# Side-chain replacements in a nanobody against a death-on-curing toxin

The target was a death-on-curing family toxin from a type II toxin-antitoxin system of Actinomycetes, possibly a single domain of the protein. The binder was a 121-residue nanobody (VHH).

Target sequence: MTPNVLIMINSVVLGGSAEIRDAGLLAAAATRPDAVLAGQDAYPTIEQKAAAVLHSVVRTRPFVRGNKATGWIACRMMLRCHRKRPSLSTAEAYDLIDELVTVDMSVAELVAAMKITDR

Starting design: QVQLVESGGGLVQAGGSLRLSCAASGFTSSIFMMGWYRQAPGKQRELVAAIFPKGYIYYADFVKGRFTISRGNAKNTVYLQMNSLSVEDTAVYYCATELISDLFGDDPLYWGQGTQVTVSS

The two are predicted to dock like this:
């Protein structure tokens, strides 16, 4: 995931130009999937990598508007590239994202809640 | 109703080239993604290359610079130029698209019928 992909998605969500609030938080969100600690991937699976992007975008809000939608679409796009999808209805997805805003949910808990399946 | 029509598949010798074309019609909103997947016998369908808005392009790692995805003058056509083909590239190649209106849907991809690419040594 790169900052330019997140910017592209935000521009689609807004129907116009992307609205970056904090470039540092944007770069951090985009690079989180590739984080390494003590020589080991912090997020070794694609499910965890995609959830890490969603988690960062929703919670740190690198954009002025559309952080929830941008984070969700970015997560789905990453999973799609590896033939996977969250098995949630649209309503369930909105409820999960709202919970992510209000509850101290870990990346691991977010992965479990998305009920990710093969396509 | 969205329709995707692929063309350009066929038999080619290893080291050769093919160009695949896909024309989309019947869509009700703007296209978010157009791209190519492939499926070899006994394997899962895998993404090869895709074009997103603002000219953003994704290539799978196995492409290794050999393939180039491009958009035609009409935004509803996509091409895949495949160079330096090897036997491992033998597969059915599918055109796929996702519409902006479908981004939150359960299964937003629309698929073509597929075109066979066969690489002989």
């Amino acid at each position: 995931m790169t900052p330019n992909v997140l910017i592209m998605i935000n521009s689609v969500v807004l129907g116009g130009s992307a609205e970056i609030r904090d470039a540092g938080l944007l770069a951090a969100a985009a690079t989180r999937p590739d984080a390494v600690l003590a020589g080991q991937d912090a997020y070794p699976t694609i499910e965890q990598k995609a959830a890490a992007v969603l988690h960062s975008v929703v919670r740190t809000r690198p954009f002025v508007r559309g952080n929830k939608a941008t984070g969700w679409i970015a997560c789905r796009m990453m999973l799609r590239c590896h033939r996977k999808r969250p098995s949630l209805s649209t309503a369930e997805a909105y409820d999960l994202i709202d919970e992510l805003v209000t509850v101290d949910m870990s990346v691991a808990e977010l992965v479990a809640a998305m009920k990710i399946t093969d396509r | 109703q969205v329709q995707l029509v692929e063309s350009g598949g066929g038999l080619v010798q290893a080291g050769g080239s093919l160009r695949l074309s896909c024309a989309a019609s019947g869509f009700t909103s703007s296209i978010f993604m157009m791209g190519w997947y492939r499926q070899a016998p006994g394997k899962q369908r895998e993404l090869v290359a895709a074009i997103f808005p603002k000219g953003y392009i994704y290539y799978a790692d196995f492409v290794k610079g050999r393939f180039t995805i491009s958009r035609g003058n009409a935004k509803n056509t996509v091409y895949l130029q495949m160079n330096s083909l090897s036997v491992e590239d033998t597969a059915v190649y599918y055109c796929a698209t996702e519409l902006i209106s479908d981004l939150f849907g359960d299964d937003p991809l629309y698929w073509g019928q597929g075109t066979q690419v066969t690489v002989s040594s």

All structures and changes in binding described here were computed, and none was measured. Numbering runs sequentially along each chain and follows no antibody scheme.

In the starting model, the nanobody's CDR1 and CDR2 loops covered a nonpolar patch on the target's helices. Binder Phe32, Phe52, Pro53 and Tyr56 shared a surface made of target Val5, Met8, Val12, Ile73 and Met77. Binder Tyr58 and Leu47 rested on target Cys81, and binder Gln44 lay against target Arg83.

CDR3 made both nonpolar and charged contacts. Its Ile100, Leu103 and Phe104 covered target Val12, Ile73, Ala69 and Trp72. Binder Glu98 formed salt bridges with target Arg76 and Arg80, and binder Asp106 with target Arg85.

Each round was compared with the parent sequence, meaning the best design up to that point.

## Round 1: p.Pro53Ser

Binder Pro53, in CDR2, lay against target Met8 and Val12. With p.Pro53Ser applied, predicted binding to the target was reduced, and the parent sequence was kept. The variant had no reliable pose from which to read contacts. Serine may have been too polar for this greasy patch.

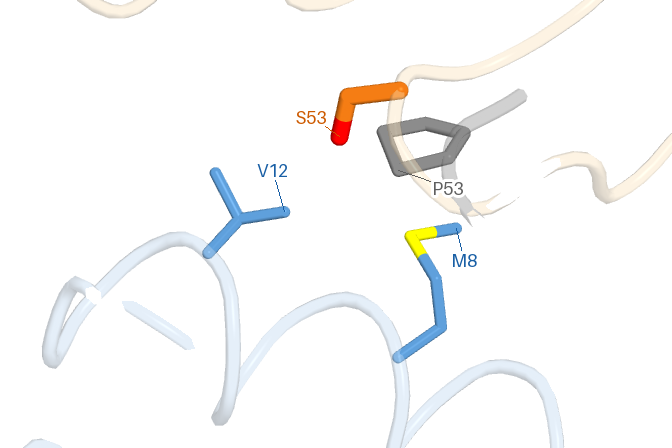
Close-up of p.Pro53Ser near target Met8 and Val12, with the old side chain in gray, the new one in orange and target residues in blue. Dashes in these pictures mark polar contacts in a single prediction; the discussion ignores those that don't recur across predictions.

## Round 2: p.Pro53Val

The same proline, on target Met8 and Val12, was next exchanged for valine. The p.Pro53Val variant was predicted to bind less strongly and was set aside. Its placement was also uncertain. Nonpolar character alone seemed insufficient, perhaps because valine branches next to the backbone and fits a tight turn poorly.

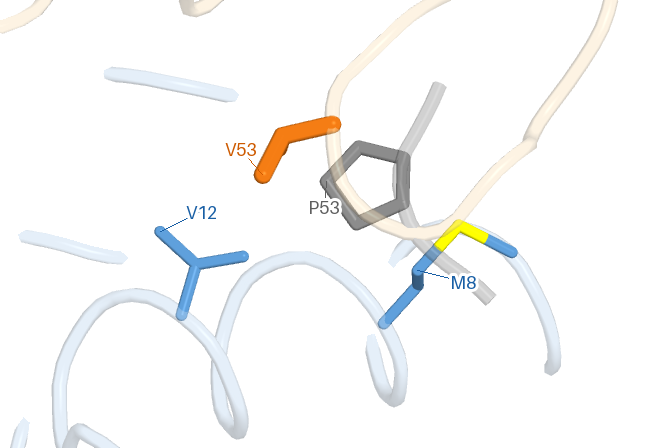
The p.Pro53Val replacement beside target Met8 and Val12.

## Round 3: p.Leu103Asp

Binder Leu103, in CDR3, touched target Ile73 and hydrogen-bonded through its backbone to target Arg76. In a word, the prediction for p.Leu103Asp was worse, so leucine stayed. No dependable complex emerged. A carboxylate is costly to bury against isoleucine, and the nearby arginine apparently did not compensate.

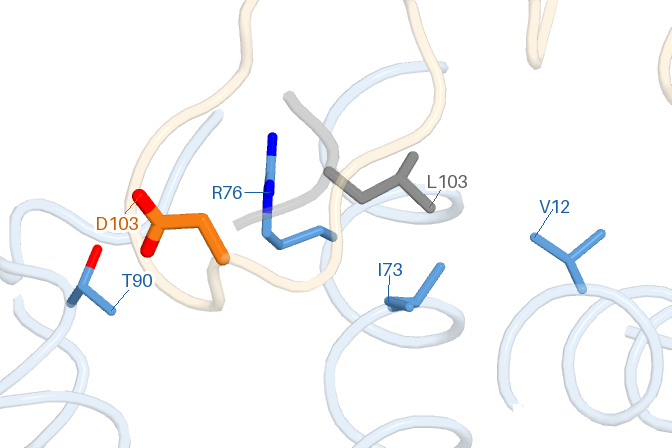
The p.Leu103Asp variant laid onto the earlier design's pose, with target Val12, Ile73, Arg76 and Thr90.

## Round 4: p.Phe104Met

Binder Phe104, in CDR3, sat on target Ala69 and Trp72, with a backbone hydrogen bond to target Thr90. With p.Phe104Met applied, modelled binding was enhanced, and this variant became the parent sequence.

Methionine kept those contacts and also reached target Tyr94. Its flexible, unbranched chain probably followed the surface between the helices more closely than the rigid ring had.

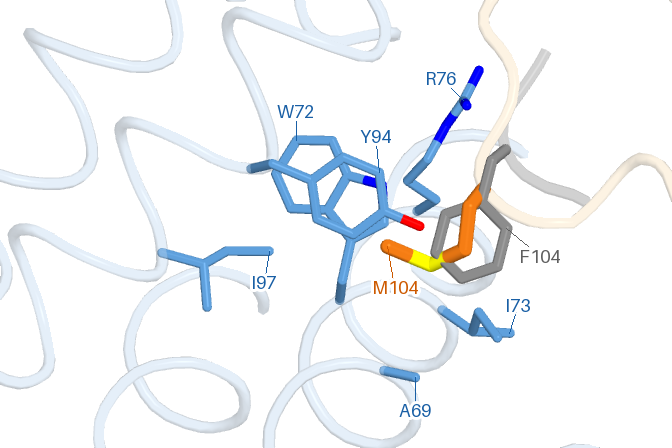
The p.Phe104Met replacement among target Ala69, Trp72, Ile73, Arg76, Tyr94 and Ile97.

## Round 5: p.Phe52Ile

In the new parent sequence, binder Phe52 of CDR2 rested on target Met77. The p.Phe52Ile variant was expected to bind far less strongly and was dropped. It could not be placed with confidence. Aromatic rings pair well with methionine's polarizable sulfur, and a shorter, branched side chain may have been unable to supply the same broad contact.

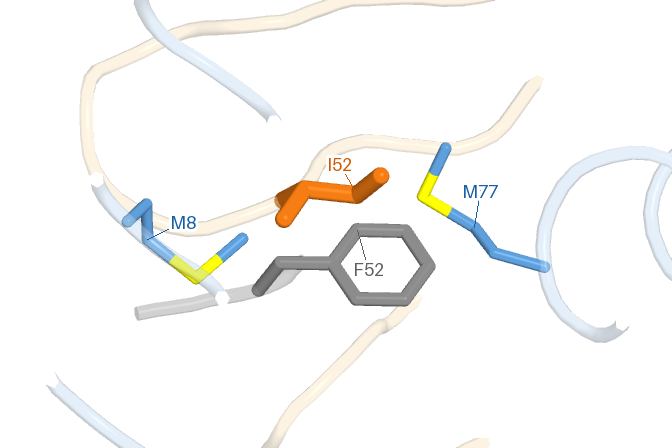
The p.Phe52Ile replacement near target Met8 and Met77.

## Round 6: p.Phe52Pro

Proline was then tried in place of the same ring on target Met77. The computed verdict on p.Phe52Pro was much worse, and phenylalanine remained. The model gave no trustworthy pose. Proline removes both the aromatic face and a backbone NH, so it could have lost the contact and distorted CDR2 as well.

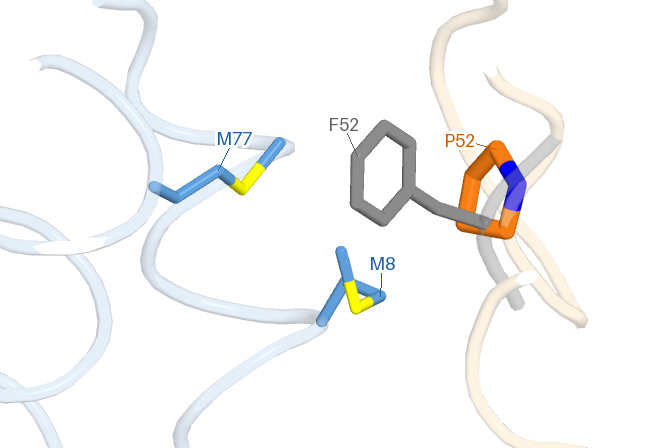
The p.Phe52Pro variant superimposed on the earlier design's pose, with target Met8 and Met77.

## Round 7: p.Gly105Tyr

Binder Gly105, in CDR3, hydrogen-bonded through its backbone to target Arg76. With p.Gly105Tyr applied, binding was predicted to fall, so glycine was retained. The variant's contacts were unresolved. The loop may have needed glycine's small size or backbone freedom to approach the target closely.

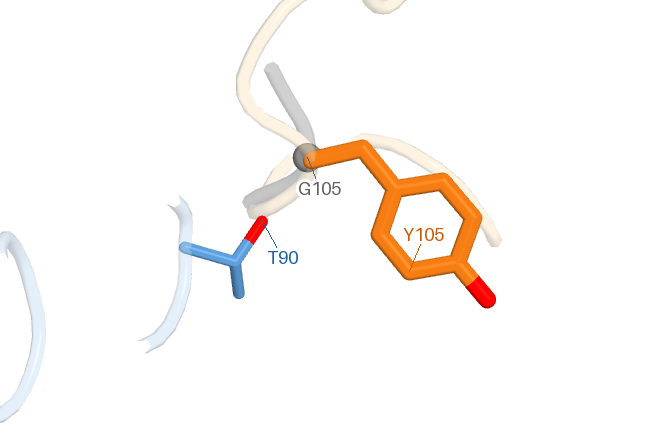
The p.Gly105Tyr replacement beside target Thr90.

## Round 8: p.Met33Gln and p.Tyr58Met

Binder Met33, in CDR1, only grazed target Arg80. Binder Tyr58, in CDR2, lay on target Cys81 and hydrogen-bonded to its backbone. The variant carrying p.Met33Gln and p.Tyr58Met was predicted to bind about as strongly as the parent sequence, and neither replacement was kept.

Gln33 remained marginal, while Met58 held the cysteine contact without the hydrogen bond. Binder Phe32 gained contact with target Met77, and binder Phe52 with target Met8. Gains and losses may have balanced, although the two replacements were not tested separately.

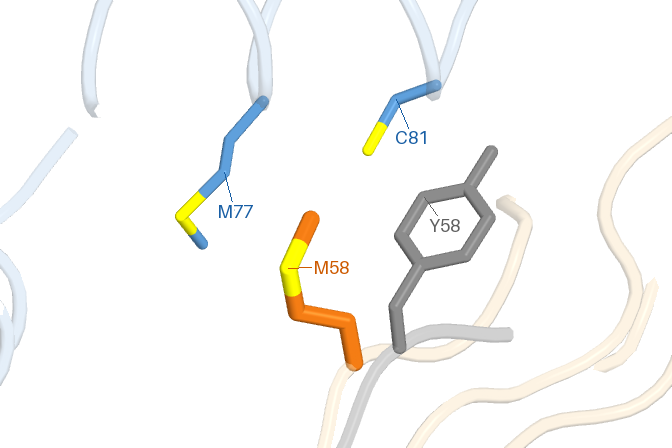
The p.Tyr58Met replacement near target Met77 and Cys81.

## Round 9: p.Met104Leu and p.Asp106Ser

In CDR3, binder Met104 touched target Ala69, Trp72 and Tyr94, and binder Asp106 now lay against target Ser89. Both made backbone hydrogen bonds to target Thr90. Summed up in a word, the prediction for p.Met104Leu with p.Asp106Ser was neutral, and the parent sequence stood.

Leu104 kept the nonpolar contacts but lost the hydrogen bond, and Ser106 merely brushed target Arg76, Leu88, Ser89 and Thr90. This round alone could not distinguish two harmless replacements from two opposing ones.

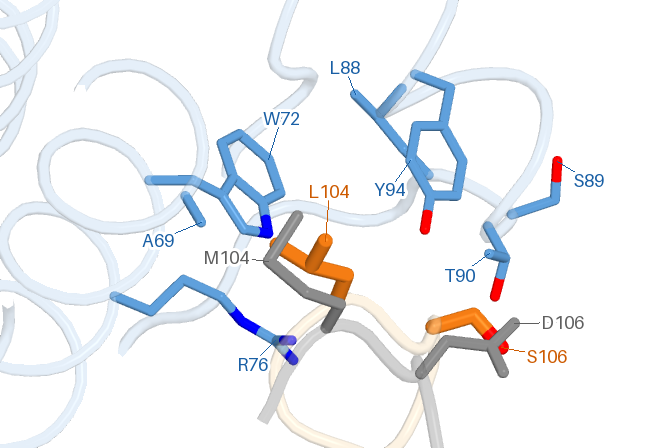
The p.Met104Leu and p.Asp106Ser replacements with target Ala69, Trp72, Arg76, Leu88, Ser89, Thr90 and Tyr94.

## Round 10: p.Pro53Ala

Binder Pro53 still covered target Met8 and Val12. With p.Pro53Ala applied, computed binding was roughly maintained, and the parent sequence was unchanged.

Alanine scarcely reached either residue, but binder Phe52 picked up contact with target Met8. Set beside serine and valine, which were tried on the starting design, this suggested that the position suited a compact, nonpolar side chain without branching.

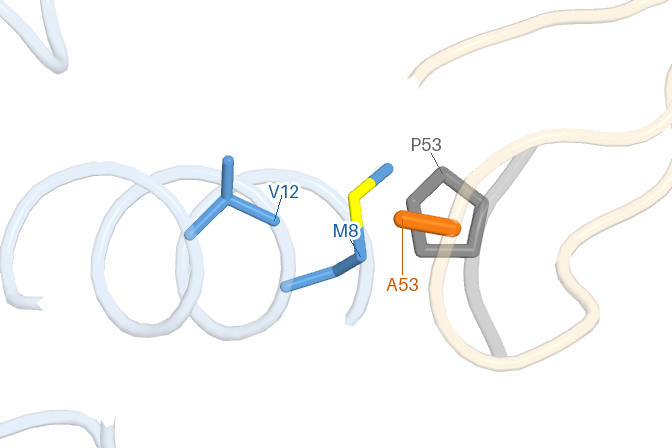
The p.Pro53Ala replacement facing target Met8 and Val12.

## Round 11: p.Met33Tyr

Binder Met33 of CDR1, in glancing contact with target Arg80, was replaced by tyrosine. The p.Met33Tyr variant was predicted to bind much less strongly and was discarded. There was no credible pose to explain why. Since flexible glutamine had been tolerated in round 8, a bulky, rigid ring may have crowded its surroundings.

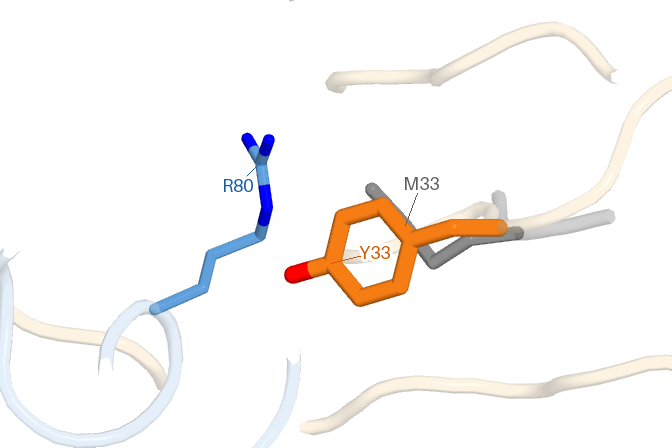
The p.Met33Tyr replacement next to target Arg80.

## Round 12: p.Asp106Ser

Binder Asp106, which touched target Ser89 and bonded through its backbone to target Thr90, was now changed alone. In a word, the modelled result of p.Asp106Ser was better, and it joined Met104 in the parent sequence.

Ser106 hydrogen-bonded to the backbone of target Leu88. Binder Glu46 gained a salt bridge with target Arg83, and binder Pro108 met target Arg76. A small, neutral hydroxyl probably suited the target loop's backbone better than a carboxylate. The result also implied that leucine at binder position 104 had cancelled this benefit in round 9.

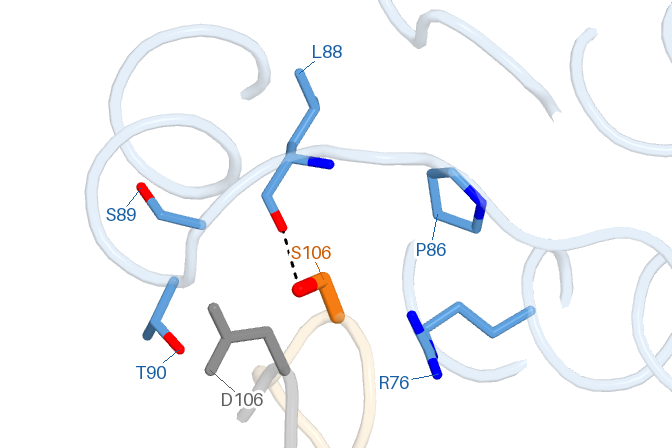
The p.Asp106Ser replacement with target Arg76, Pro86, Leu88, Ser89 and Thr90.

## Round 13: p.Pro53Gly and p.Met104Phe

Binder Pro53 lay on target Met8 and Val12, and binder Met104 on target Ala69, Trp72 and Tyr94. With p.Pro53Gly and p.Met104Phe applied, expected binding was reduced, and neither was carried forward.

Gly53 hardly met its patch. Phe104 touched target Trp72 and Ala93 but missed Ala69 and Tyr94. Binder Leu103 gained a backbone hydrogen bond to target Trp72, while binder Asp107 lost a salt bridge with target Arg119. The decline agreed with the preference for methionine in round 4, though a looser CDR2 could also have contributed.

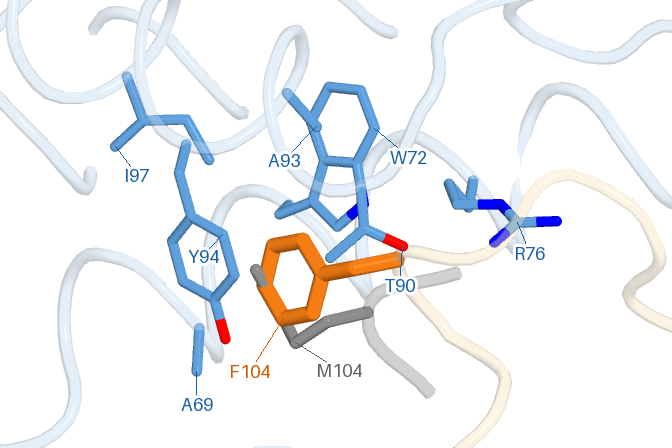
The p.Met104Phe replacement among target Ala69, Trp72, Thr90, Ala93 and Tyr94.

## Round 14: p.Tyr56His

Binder Tyr56, in CDR2, touched target Asn4 and Met8 and hydrogen-bonded to that asparagine's backbone. The p.Tyr56His variant was computed to bind about as strongly, and tyrosine stayed.

Histidine lost the hydrogen bond but kept both neighbors and added target Val5. Binder Asp107 gained salt bridges with target Arg76 and Arg80, while the contacts gained by binder Glu46 and Pro108 in round 12 disappeared. Either ring seemed adequate to cover this end of the target helix.

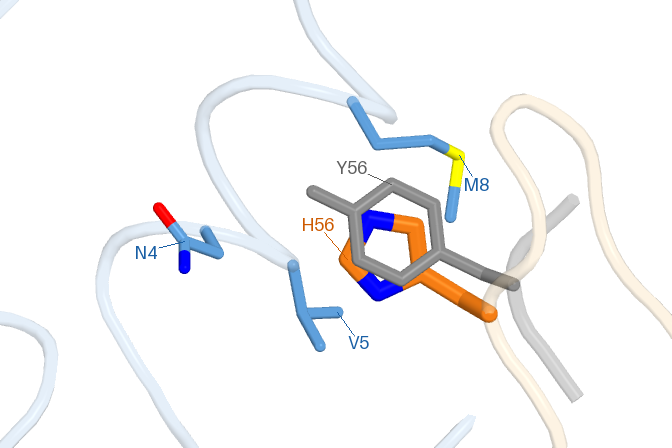
The p.Tyr56His replacement against target Asn4, Val5 and Met8.

## Round 15: p.Phe32Leu

Binder Phe32, in CDR1, spanned target Met8, Val12, Ile73 and Met77. Put briefly, the prediction for p.Phe32Leu was far worse, and the parent sequence was retained. No convincing bound arrangement was found. Leucine, though nonpolar, probably lacked the reach and flat surface needed to bridge the two target helices.

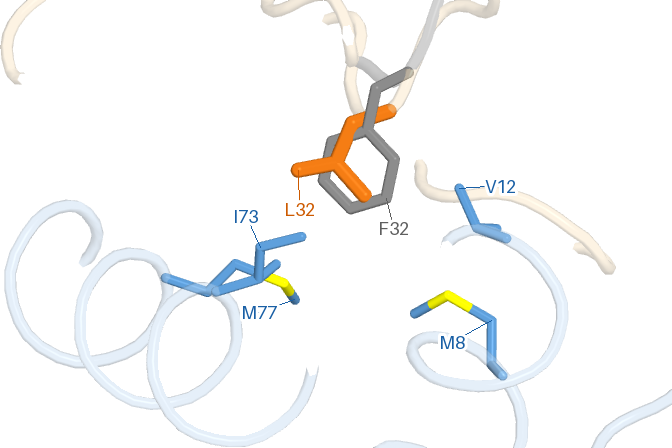
The p.Phe32Leu replacement amid target Met8, Val12, Ile73 and Met77.

## Round 16: p.Ser106Thr

Binder Ser106, in CDR3, hydrogen-bonded to the backbone of target Leu88. With p.Ser106Thr applied, predicted binding was essentially maintained, and serine was kept.

Threonine exchanged that bond for packing against target Leu88 and Ser89. Binder Asp107 gained salt bridges with target Arg76 and Arg80, and binder Pro108 lost touch with target Arg76. Being small and uncharged may therefore have mattered more here than the particular hydrogen bond.

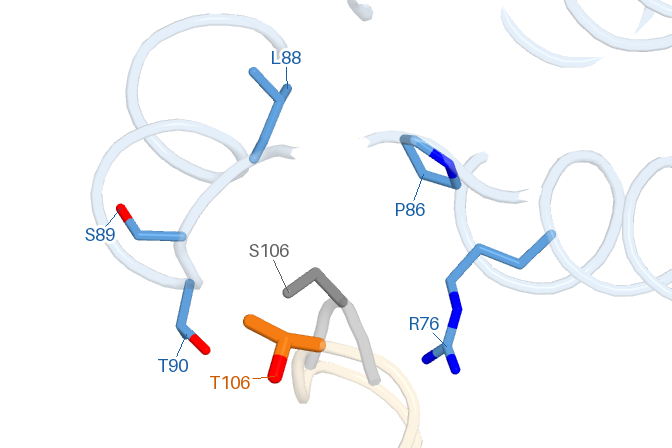
The p.Ser106Thr replacement with target Arg76, Pro86, Leu88, Ser89 and Thr90.

## Round 17: p.Phe52Tyr and p.Leu103Ile

Binder Phe52 of CDR2 rested on target Met8 and Met77, and binder Leu103 of CDR3 on target Ile73. The variant combining p.Phe52Tyr and p.Leu103Ile was predicted to bind far more strongly and became the parent sequence.

Tyr52 kept both methionine contacts and added a hydrogen bond to target Arg80, against which binder Met33 now settled. Ile103 stayed on target Ile73 and made a backbone hydrogen bond to target Arg76. The backbones of binder Met104 and Gly105 also bonded to target Trp72.

Tyrosine plausibly added a polar anchor while preserving the ring, and the branched isoleucine may have steadied CDR3 in a shape suited to backbone bonding. Neither was tried alone, so the gain could be assigned only to the pair.

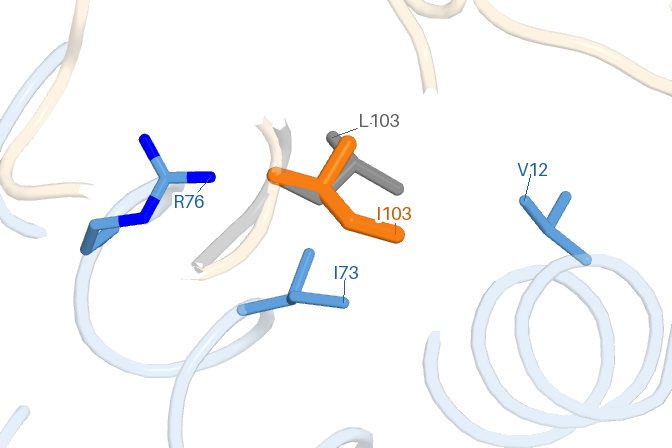
The p.Leu103Ile replacement beside target Val12, Ile73 and Arg76.

## The final design

The best design came from round 17 and carried p.Phe52Tyr, p.Leu103Ile, p.Phe104Met and p.Asp106Ser. Its predicted binding was far better than that of the start, and its interface was modelled with confidence.

Final sequence: QVQLVESGGGLVQAGGSLRLSCAASGFTSSIFMMGWYRQAPGKQRELVAAIYPKGYIYYADFVKGRFTISRGNAKNTVYLQMNSLSVEDTAVYYCATELISDIMGSDPLYWGQGTQVTVSS

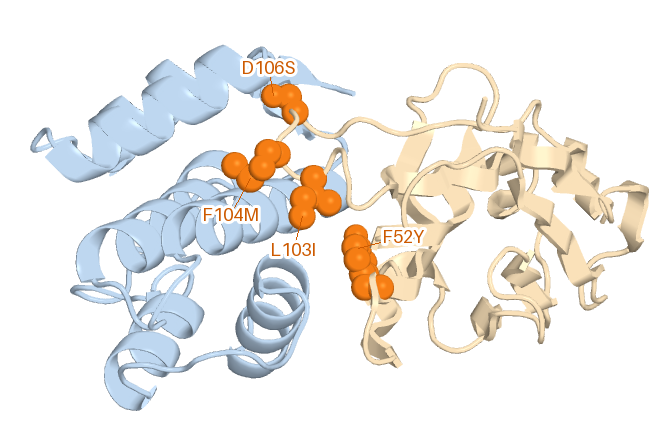
The whole final complex, with the target in pale blue, the binder in pale orange and the side chains that differ from the start as orange spheres.

## What this target wants from a binder

The predictions favored aromatic rings over the patch formed by target Met8, Val12, Ile73 and Met77: phenylalanine at binder position 32, and phenylalanine or tyrosine at 52, where tyrosine also reached target Arg80. Beside them, binder position 53 suited proline or alanine. Binder position 56 accepted histidine, and 58 accepted methionine in a paired replacement.

In CDR3, they favored an aliphatic residue at 103, with isoleucine alongside Tyr52 the best combination seen. They also favored methionine at 104 reaching target Tyr94, glycine at 105, and serine or threonine at 106. Binder Glu98 and Asp107 paired with target Arg76 and Arg80 in the final model, and Asp107 also with target Arg119, although neither acid was varied.

The binder changes to avoid, according to the predictions, were above all the loss of the aromatic ring at 32 or 52 and a tyrosine at 33. They also disfavored serine or valine at 53, aspartate at 103 or 106, phenylalanine at 104 and tyrosine at 105.